The target, a helix-turn-helix domain-containing protein from Bacillota (possibly a single domain of it): MKSIKVMLKPNNKQKTKLFLYANTARFAYNWTIAKQQENFQNSGKFINDSILRKQFTQMKKLDEFNWLNNVSNNVTKQAIKDAC

The starting binder, a nanobody: QVQLVESGGGLVQPGGSLRLSCAASGSNFRNSEMGWYRQAPGKQRELVAHIFSTGLTNYADSVKGRFTISRDNAKNTVYLQMNSLKPEDTAVYYCNELRFPEGESDDDVPPPESSWGQGTQVTVSS

This is the structural model for those sequences.
């Protein structure tokens, strides 16, 4: 009787948005892993995720990383927390 | 002063392959994040591929499965292997290096430093 609209078969606009979210979260996660490995190699310890979030925010201000601003800050914040 | 020199661009037919190189000098390449961006006429510059200091990678969906980014820390060089090239891949390709300041406190987090190469033209045309 009724159709339930589900994101499992998105249209082209929805597909673009889902890929952007996934790519942004993956980038933030991989970035955090790389930074923490560098921090551990350089000082023997990991740094707080709040510092990493501030560094990520500064990176998003660069023109080449502006695409990271196309999703909610909560998406990237959660990815950074998850990597820590 | 960081200098980035791209090479390997050219004219190629659809379905062909090219390998771009970007040699970096004057940087701590091992700890740098490297990337390839492209800009077609009348369009904004877009990310193609990014490689972290760990070797982890990120790709634009439009190139995933066709392009591969890699790095050789001994040669301070990042590569972009481009296979199955399409006319829509036509653009100037730019190498990018991103460096983060070390030991930052929570009170004052400066922006990272970014460097760009001059670009290399890739043209895919029959």
């Amino acid at each position: 009787m009724k159709s339930i609209k589900v994101m499992l078969k998105p249209n082209n606009k929805q597909k673009t948005k889902l890929f952007l979210y996934a790519n942004t979260a993956r980038f933030a996660y991989n970035w955090t892993i790389a930074k923490q490995q560098e921090n551990f190699q350089n000082s023997g310890k990991f740094i707080n995720d709040s510092i990493l979030r501030k560094q990520f925010t500064q990176m998003k201000k660069l023109d080449e990383f502006n695409w990271l601003n196309n999703v909610s800050n909560n998406v990237t914040k959660q990815a950074i927390k998850d990597a820590c | 002063q960081v200098q980035l020199v791209e090479s390997g661009g050219g004219l190629v037919q659809p379905g062909g392959s090219l390998r771009l190189s970007c040699a970096a000098s004057g940087s701590n390449f091992r700890n740098s994040e490297m990337g390839w961006y492209r800009q077609a006429p009348g369009k904004q510059r877009e990310l193609v591929a990014h490689i972290f200091s760990t070797g982890l990678t990120n790709y634009a969906d439009s190139v995933k499965g066709r392009f591969t980014i890699s790095r050789d820390n001994a040669k301070n060089t990042v590569y972009l292997q481009m296979n199955s090239l399409k006319p829509e891949d036509t653009a100037v390709y730019y190498c990018n290096e991103l460096r983060f300041p070390e030991g930052e406190s929570d009170d004052d987090v400066p922006p990272p430093e970014s460097s760009w190469g001059q670009g290399t033209q890739v043209t895919v045309s029959s």

The site is a mostly helical surface of the target. It mixes hydrophobic residues, including F27, W31, A34 and M59, with polar ones such as N30, E38, K54 and Q58, and a loop adds L62, E64 and F65.

Every structure and binding effect here is computed rather than measured. Numbering runs sequentially along each chain and follows no antibody scheme. Each round makes one replacement in the reference, the best design so far. The first reference is the starting nanobody, which cannot be placed on the target with confidence.

Round 1 changes F to L at position 100, in CDR3, the binder's third variable loop. With no dependable pose, F100 has no contacts to assign. Predicted affinity decreases. The variant has no reliable placement either, so the structures cannot say why.

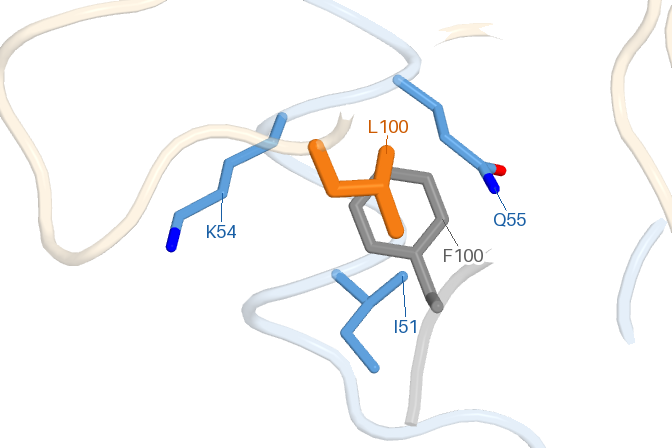
F to L at position 100 near target I51, K54 and Q55, with the old side chain gray, the new one orange and target residues blue. These views use one predicted model apiece and draw its polar contacts as dashes; the discussion ignores those that don't recur across predictions.

Round 2 changes E to L at position 33, in CDR1, where the glutamate's partners are likewise unknown. The predicted gain is large, and this design becomes the reference. The binder now has a defined pose, with L33 against target F27 and F65. Burying a charge beside these rings would be costly, so leucine probably lets the surfaces meet where glutamate did not.

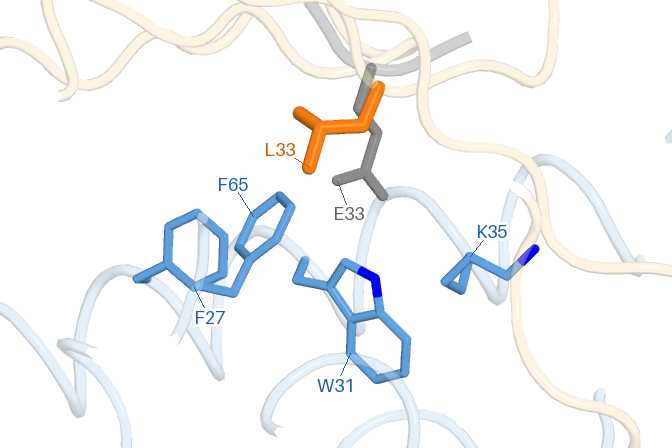
E to L at position 33, with target F27, W31, K35 and F65.

Round 3 tries F to T at position 100. In the new reference, this CDR3 ring lies against target W31, K35, Q55 and M59. Predicted binding is reduced. The binder adopts a different pose, in which T100 touches and hydrogen-bonds to target Q58. A small polar side chain probably cannot cover the surface that the ring does.

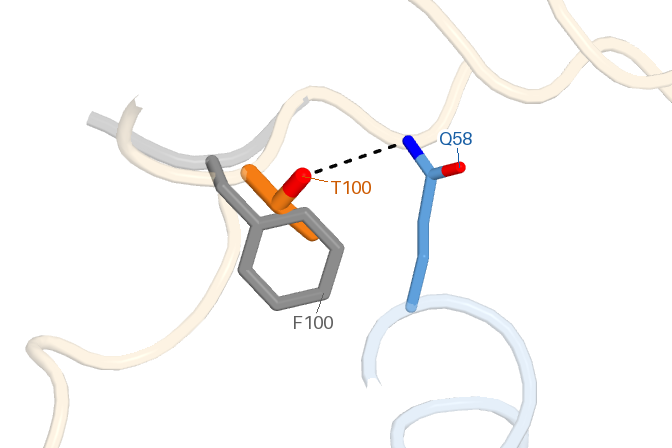
F to T at position 100, with target Q58.

In round 4, the replacement is F to Y at position 52, a CDR2 residue nestled among target F27, N30, W31 and A34. The variant ranks worse. Tyrosine keeps W31 and A34 but loses F27 and N30, suggesting that the ring cannot sit the same way with an added hydroxyl.

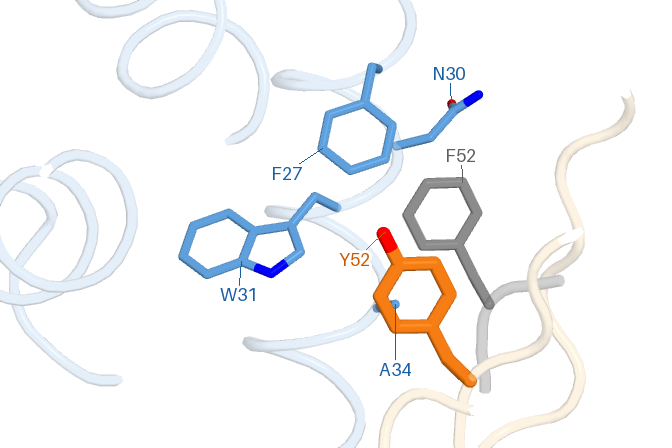
F to Y at position 52, with target F27, N30, W31 and A34.

Round 5 changes S to D at position 105, in CDR3, where serine only grazes target I51. Predicted affinity decreases sharply, and the binder can no longer be reliably placed. So faint a contact hardly explains this. One possibility is that another negative charge disturbs a loop already rich in acidic residues.

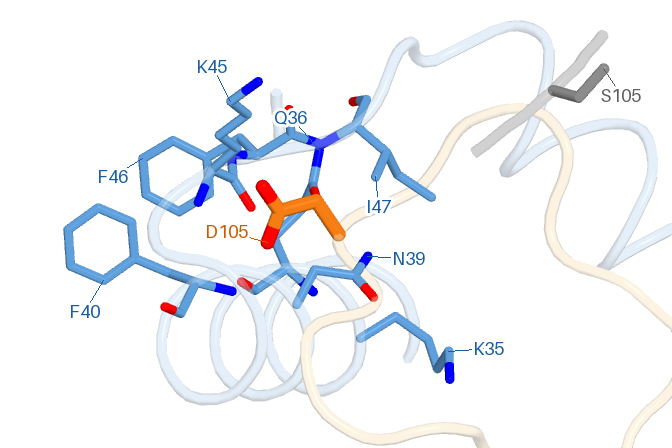
S to D at position 105, overlaid on the earlier pose, with target residues including K35, N39, F40 and I47.

Round 6 takes S to P at position 114, where the CDR3 serine hydrogen-bonds to target E64. The replacement is computed to be unfavorable. P114 rests against target L62 and lacks that bond. The cost could come from the missing bond or from the way proline restricts the backbone.

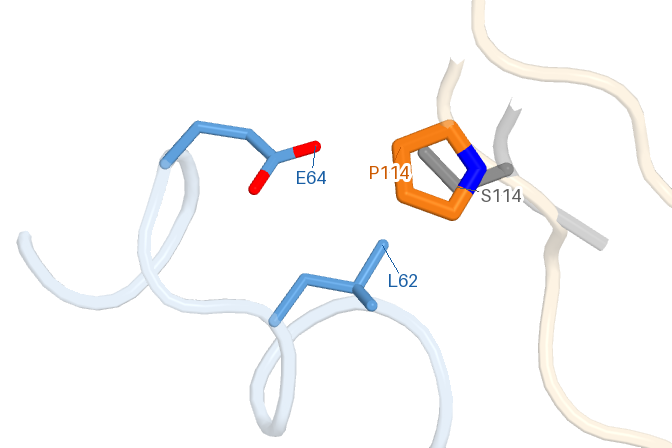
S to P at position 114, with target L62 and E64.

Round 7 returns to the serine that brushes target I51, with S to W at position 105. The result is a large predicted loss. Tryptophan reaches target K54, but the pose shifts and binder S53 loses its hydrogen bond to target E38. Since aspartate also fares badly, the loop may need a small, neutral residue here to hold its shape.

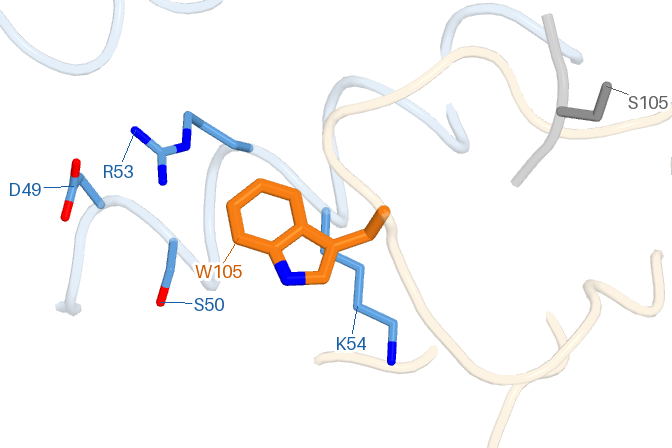
S to W at position 105, with target D49, S50, R53 and K54.

Round 8 changes L to F at position 98, a CDR3 residue in contact with target M59 and F65. Predicted affinity decreases. Phenylalanine keeps those partners and adds target L62, so the contacts alone do not explain the loss. A rigid ring may simply fit this space less well than leucine.

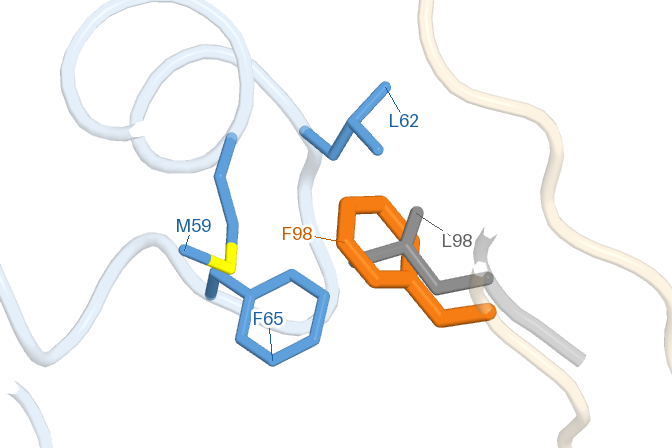
L to F at position 98, with target M59, L62 and F65.

Round 9 tries L to I at position 56, in CDR2, where leucine leans on target N30. Predicted binding is improved, and I56 joins L33 in the reference. Isoleucine touches the same N30, so there is no new partner to credit. It branches closer to the backbone, which may steady this part of the binder.

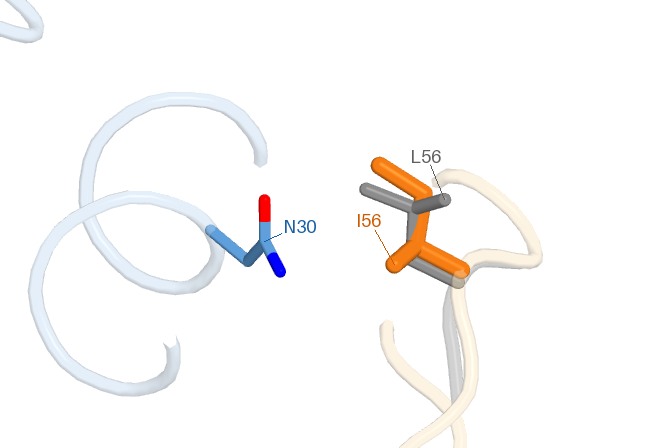
L to I at position 56, with target N30.

Round 10 changes V to G at position 109. This CDR3 valine sits against target K54 and Q55, while its backbone hydrogen-bonds to target Q58. The variant ranks far worse and has no trustworthy pose. Glycine removes the side chain and loosens the backbone, which could undo the packing and the hydrogen bond together.

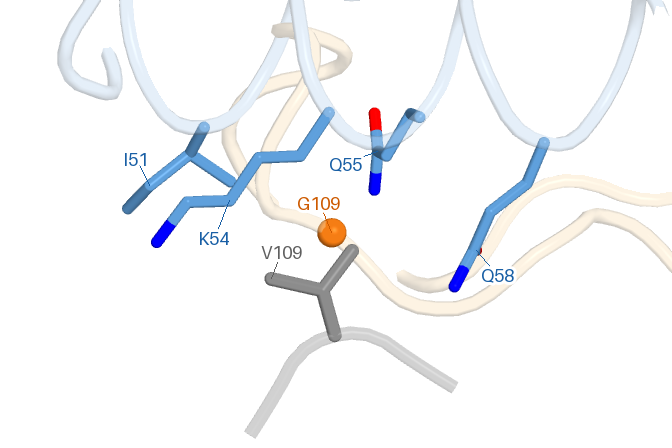
V to G at position 109, overlaid on the earlier pose, with target I51, K54, Q55 and Q58.

Round 11 makes the replacement S to T at position 114, again at the serine bonded to target E64. Predicted binding is essentially unchanged, and the reference keeps serine. Like proline, threonine touches target L62 and gives up the E64 bond. That bond therefore looks replaceable, and backbone restriction becomes the likelier explanation for round 6.

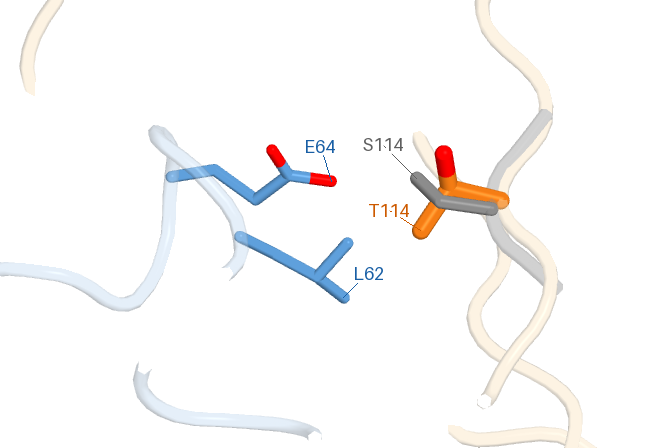
S to T at position 114, with target L62 and E64.

Round 12 tries F to L at position 52, whose ring meets target F27, N30, W31 and A34. This brings a predicted loss. Leucine holds on to all but F27, which binder N58 now touches instead. Being hydrophobic seems insufficient here, and the reach and flat shape of phenylalanine probably matter too.

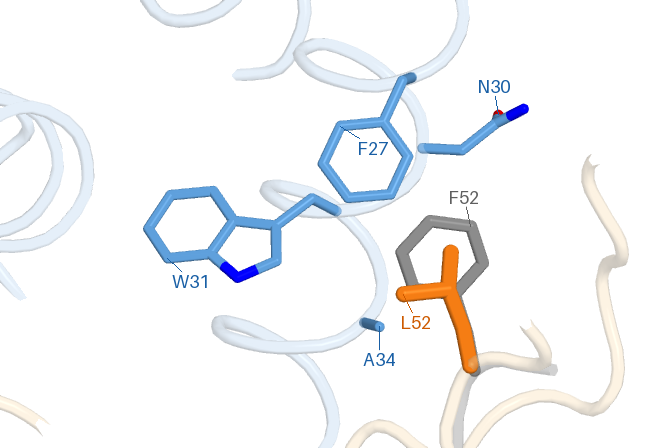
F to L at position 52, with target F27, N30, W31 and A34.

Round 13 changes H to F at position 50, a CDR2 residue lying against target F27 and F65. Predicted binding is reduced. The new ring retains F27 but no longer meets F65. Even beside aromatic partners, the smaller, more polar histidine appears to be the better fit.

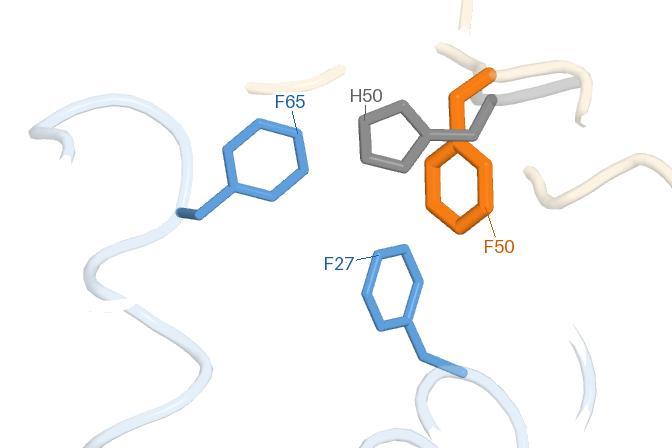
H to F at position 50, with target F27 and F65.

Round 14 takes L to F at position 33, where the CDR1 leucine also contacts target F27 and F65. The design ranks worse. Phenylalanine has the same partners, so any explanation lies in finer geometry. With glutamate and phenylalanine both behind leucine, the position seems to suit a hydrophobic side chain of moderate size.

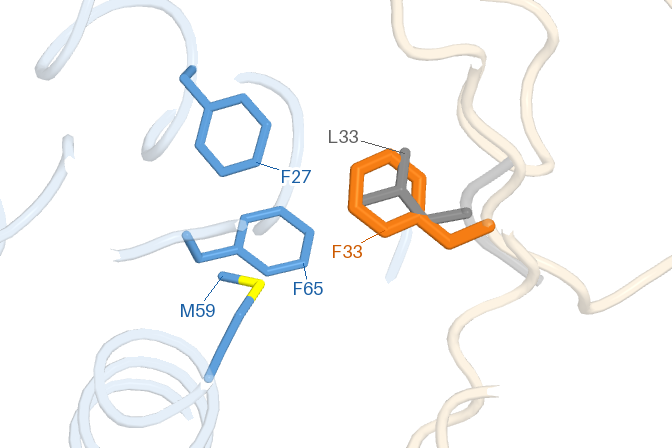
L to F at position 33, with target F27, M59 and F65.

Round 15 changes N to H at position 96, at the base of CDR3, where asparagine makes only glancing contact with target E64 and F65. Predicted affinity increases, and H96 is carried forward with L33 and I56. Histidine settles against E64 and F65 and hydrogen-bonds to E64, while binder T54 gains a contact with target Q37. The ring probably fills a gap while offering a polar nitrogen to the glutamate.

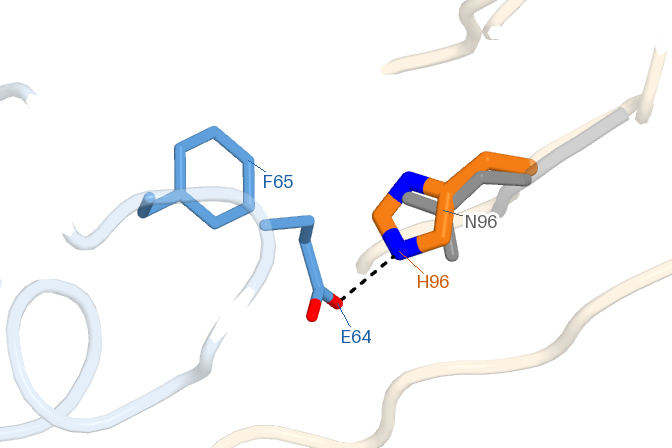
N to H at position 96, with target E64 and F65.

Round 16 tries I to V at position 56, where isoleucine touches target N30. Predicted affinity stays about level, so the reference retains isoleucine. Valine also meets N30 and also branches at the beta carbon, consistent with that shape being useful. The contact between binder T54 and target Q37 disappears, hinting that it contributes little.

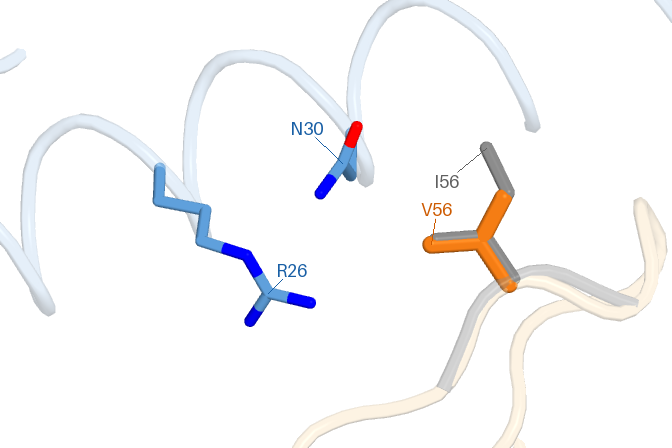
I to V at position 56, with target R26 and N30.

Round 17 changes F to V at position 52, the ring set among target F27, N30, W31 and A34. It is computed to be unfavorable. Valine reaches only A34. Binder L47 now meets target W67 and binder N58 meets target F27, but these additions apparently cannot make up for the ring. Tyrosine, leucine and valine all lose the direct contact with F27, which may be their shared weakness.

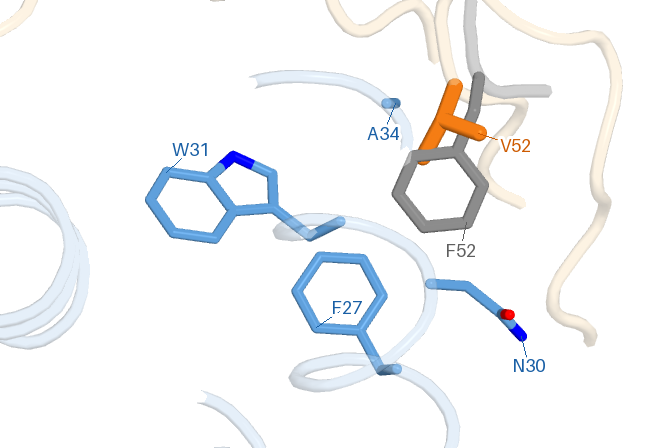
F to V at position 52, with target F27, N30, W31 and A34.

Round 18 takes V to P at position 109, where valine contacts target K54 and Q55 and bonds through its backbone to Q58. Predicted binding is greatly reduced. Proline keeps only K54. Elsewhere, binder N31, L33 and P112 lose touch with target E38, F27 and L62, respectively. Proline has no backbone NH and constrains the chain, so it may reshape CDR3 enough to disturb distant parts of the interface.

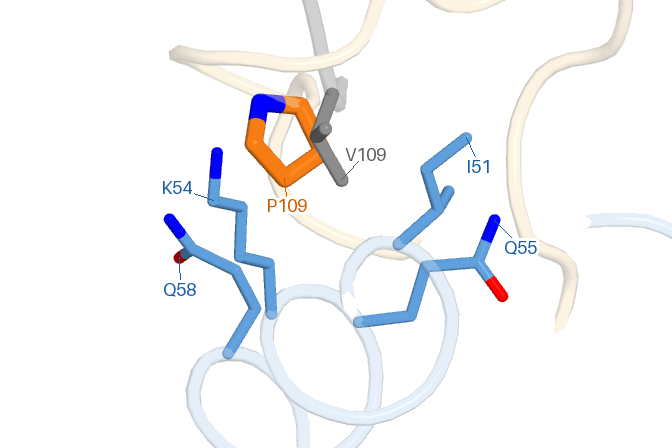
V to P at position 109, with target I51, K54, Q55 and Q58.

Round 19 changes P to L at position 112, a CDR3 proline resting on target Q58 and L62. Predicted affinity decreases steeply. The binder takes a different pose, and leucine finds no consistent partner on the target. Here the rigidity of proline probably helps hold the loop against the surface.

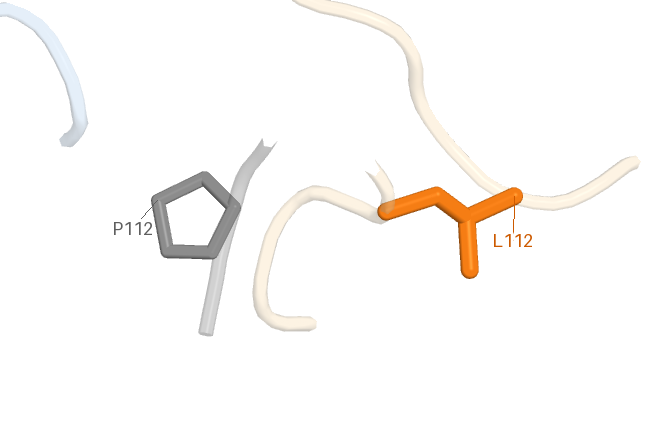
P to L at position 112, with the earlier binder overlaid on the new pose.

The best design overall is the reference from round 15: QVQLVESGGGLVQPGGSLRLSCAASGSNFRNSLMGWYRQAPGKQRELVAHIFSTGITNYADSVKGRFTISRDNAKNTVYLQMNSLKPEDTAVYYCHELRFPEGESDDDVPPPESSWGQGTQVTVSS

It carries E to L at position 33, L to I at position 56 and N to H at position 96. It ranks far better than the starting nanobody, although its modelled interface is only moderately confident.

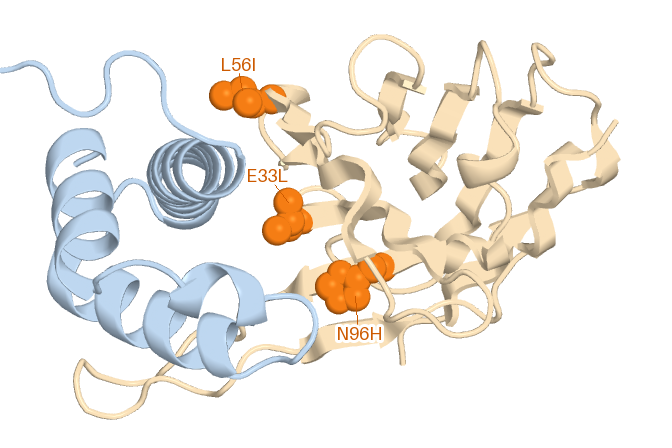
The final complex, with the target pale blue, the binder pale orange and the side chains that differ from the start as orange spheres.

The predictions favor a binder that covers the target's hydrophobic patch of F27, W31, A34, M59 and F65 with closely fitted side chains. On the binder, that means leucine at 33 and 98, histidine at 50, and phenylalanine at 52 and 100. Exchanging the charge at 33 for leucine gives the largest predicted gain. More bulk is no general remedy: phenylalanine ranks worse at 33, 50 and 98, as do smaller residues at 52 and 100 and tyrosine at 52.

Around that patch, they favor a beta-branched isoleucine or valine at binder position 56, next to target N30, and histidine at 96, where it can both pack and hydrogen-bond to target E64. Binder S53 and N58 add modelled hydrogen bonds to target E38 and R26, though neither position is varied. Position 114 accepts serine or threonine better than proline.

The largest predicted losses all fall within CDR3. There the predictions favor keeping a small, neutral serine at 105, valine at 109 with its backbone bond to target Q58, and proline at 112 against target Q58 and L62. The replacements to avoid are those likely to reshape this loop: a negative charge or a bulky ring at 105, glycine or proline at 109, and leucine in place of the proline at 112.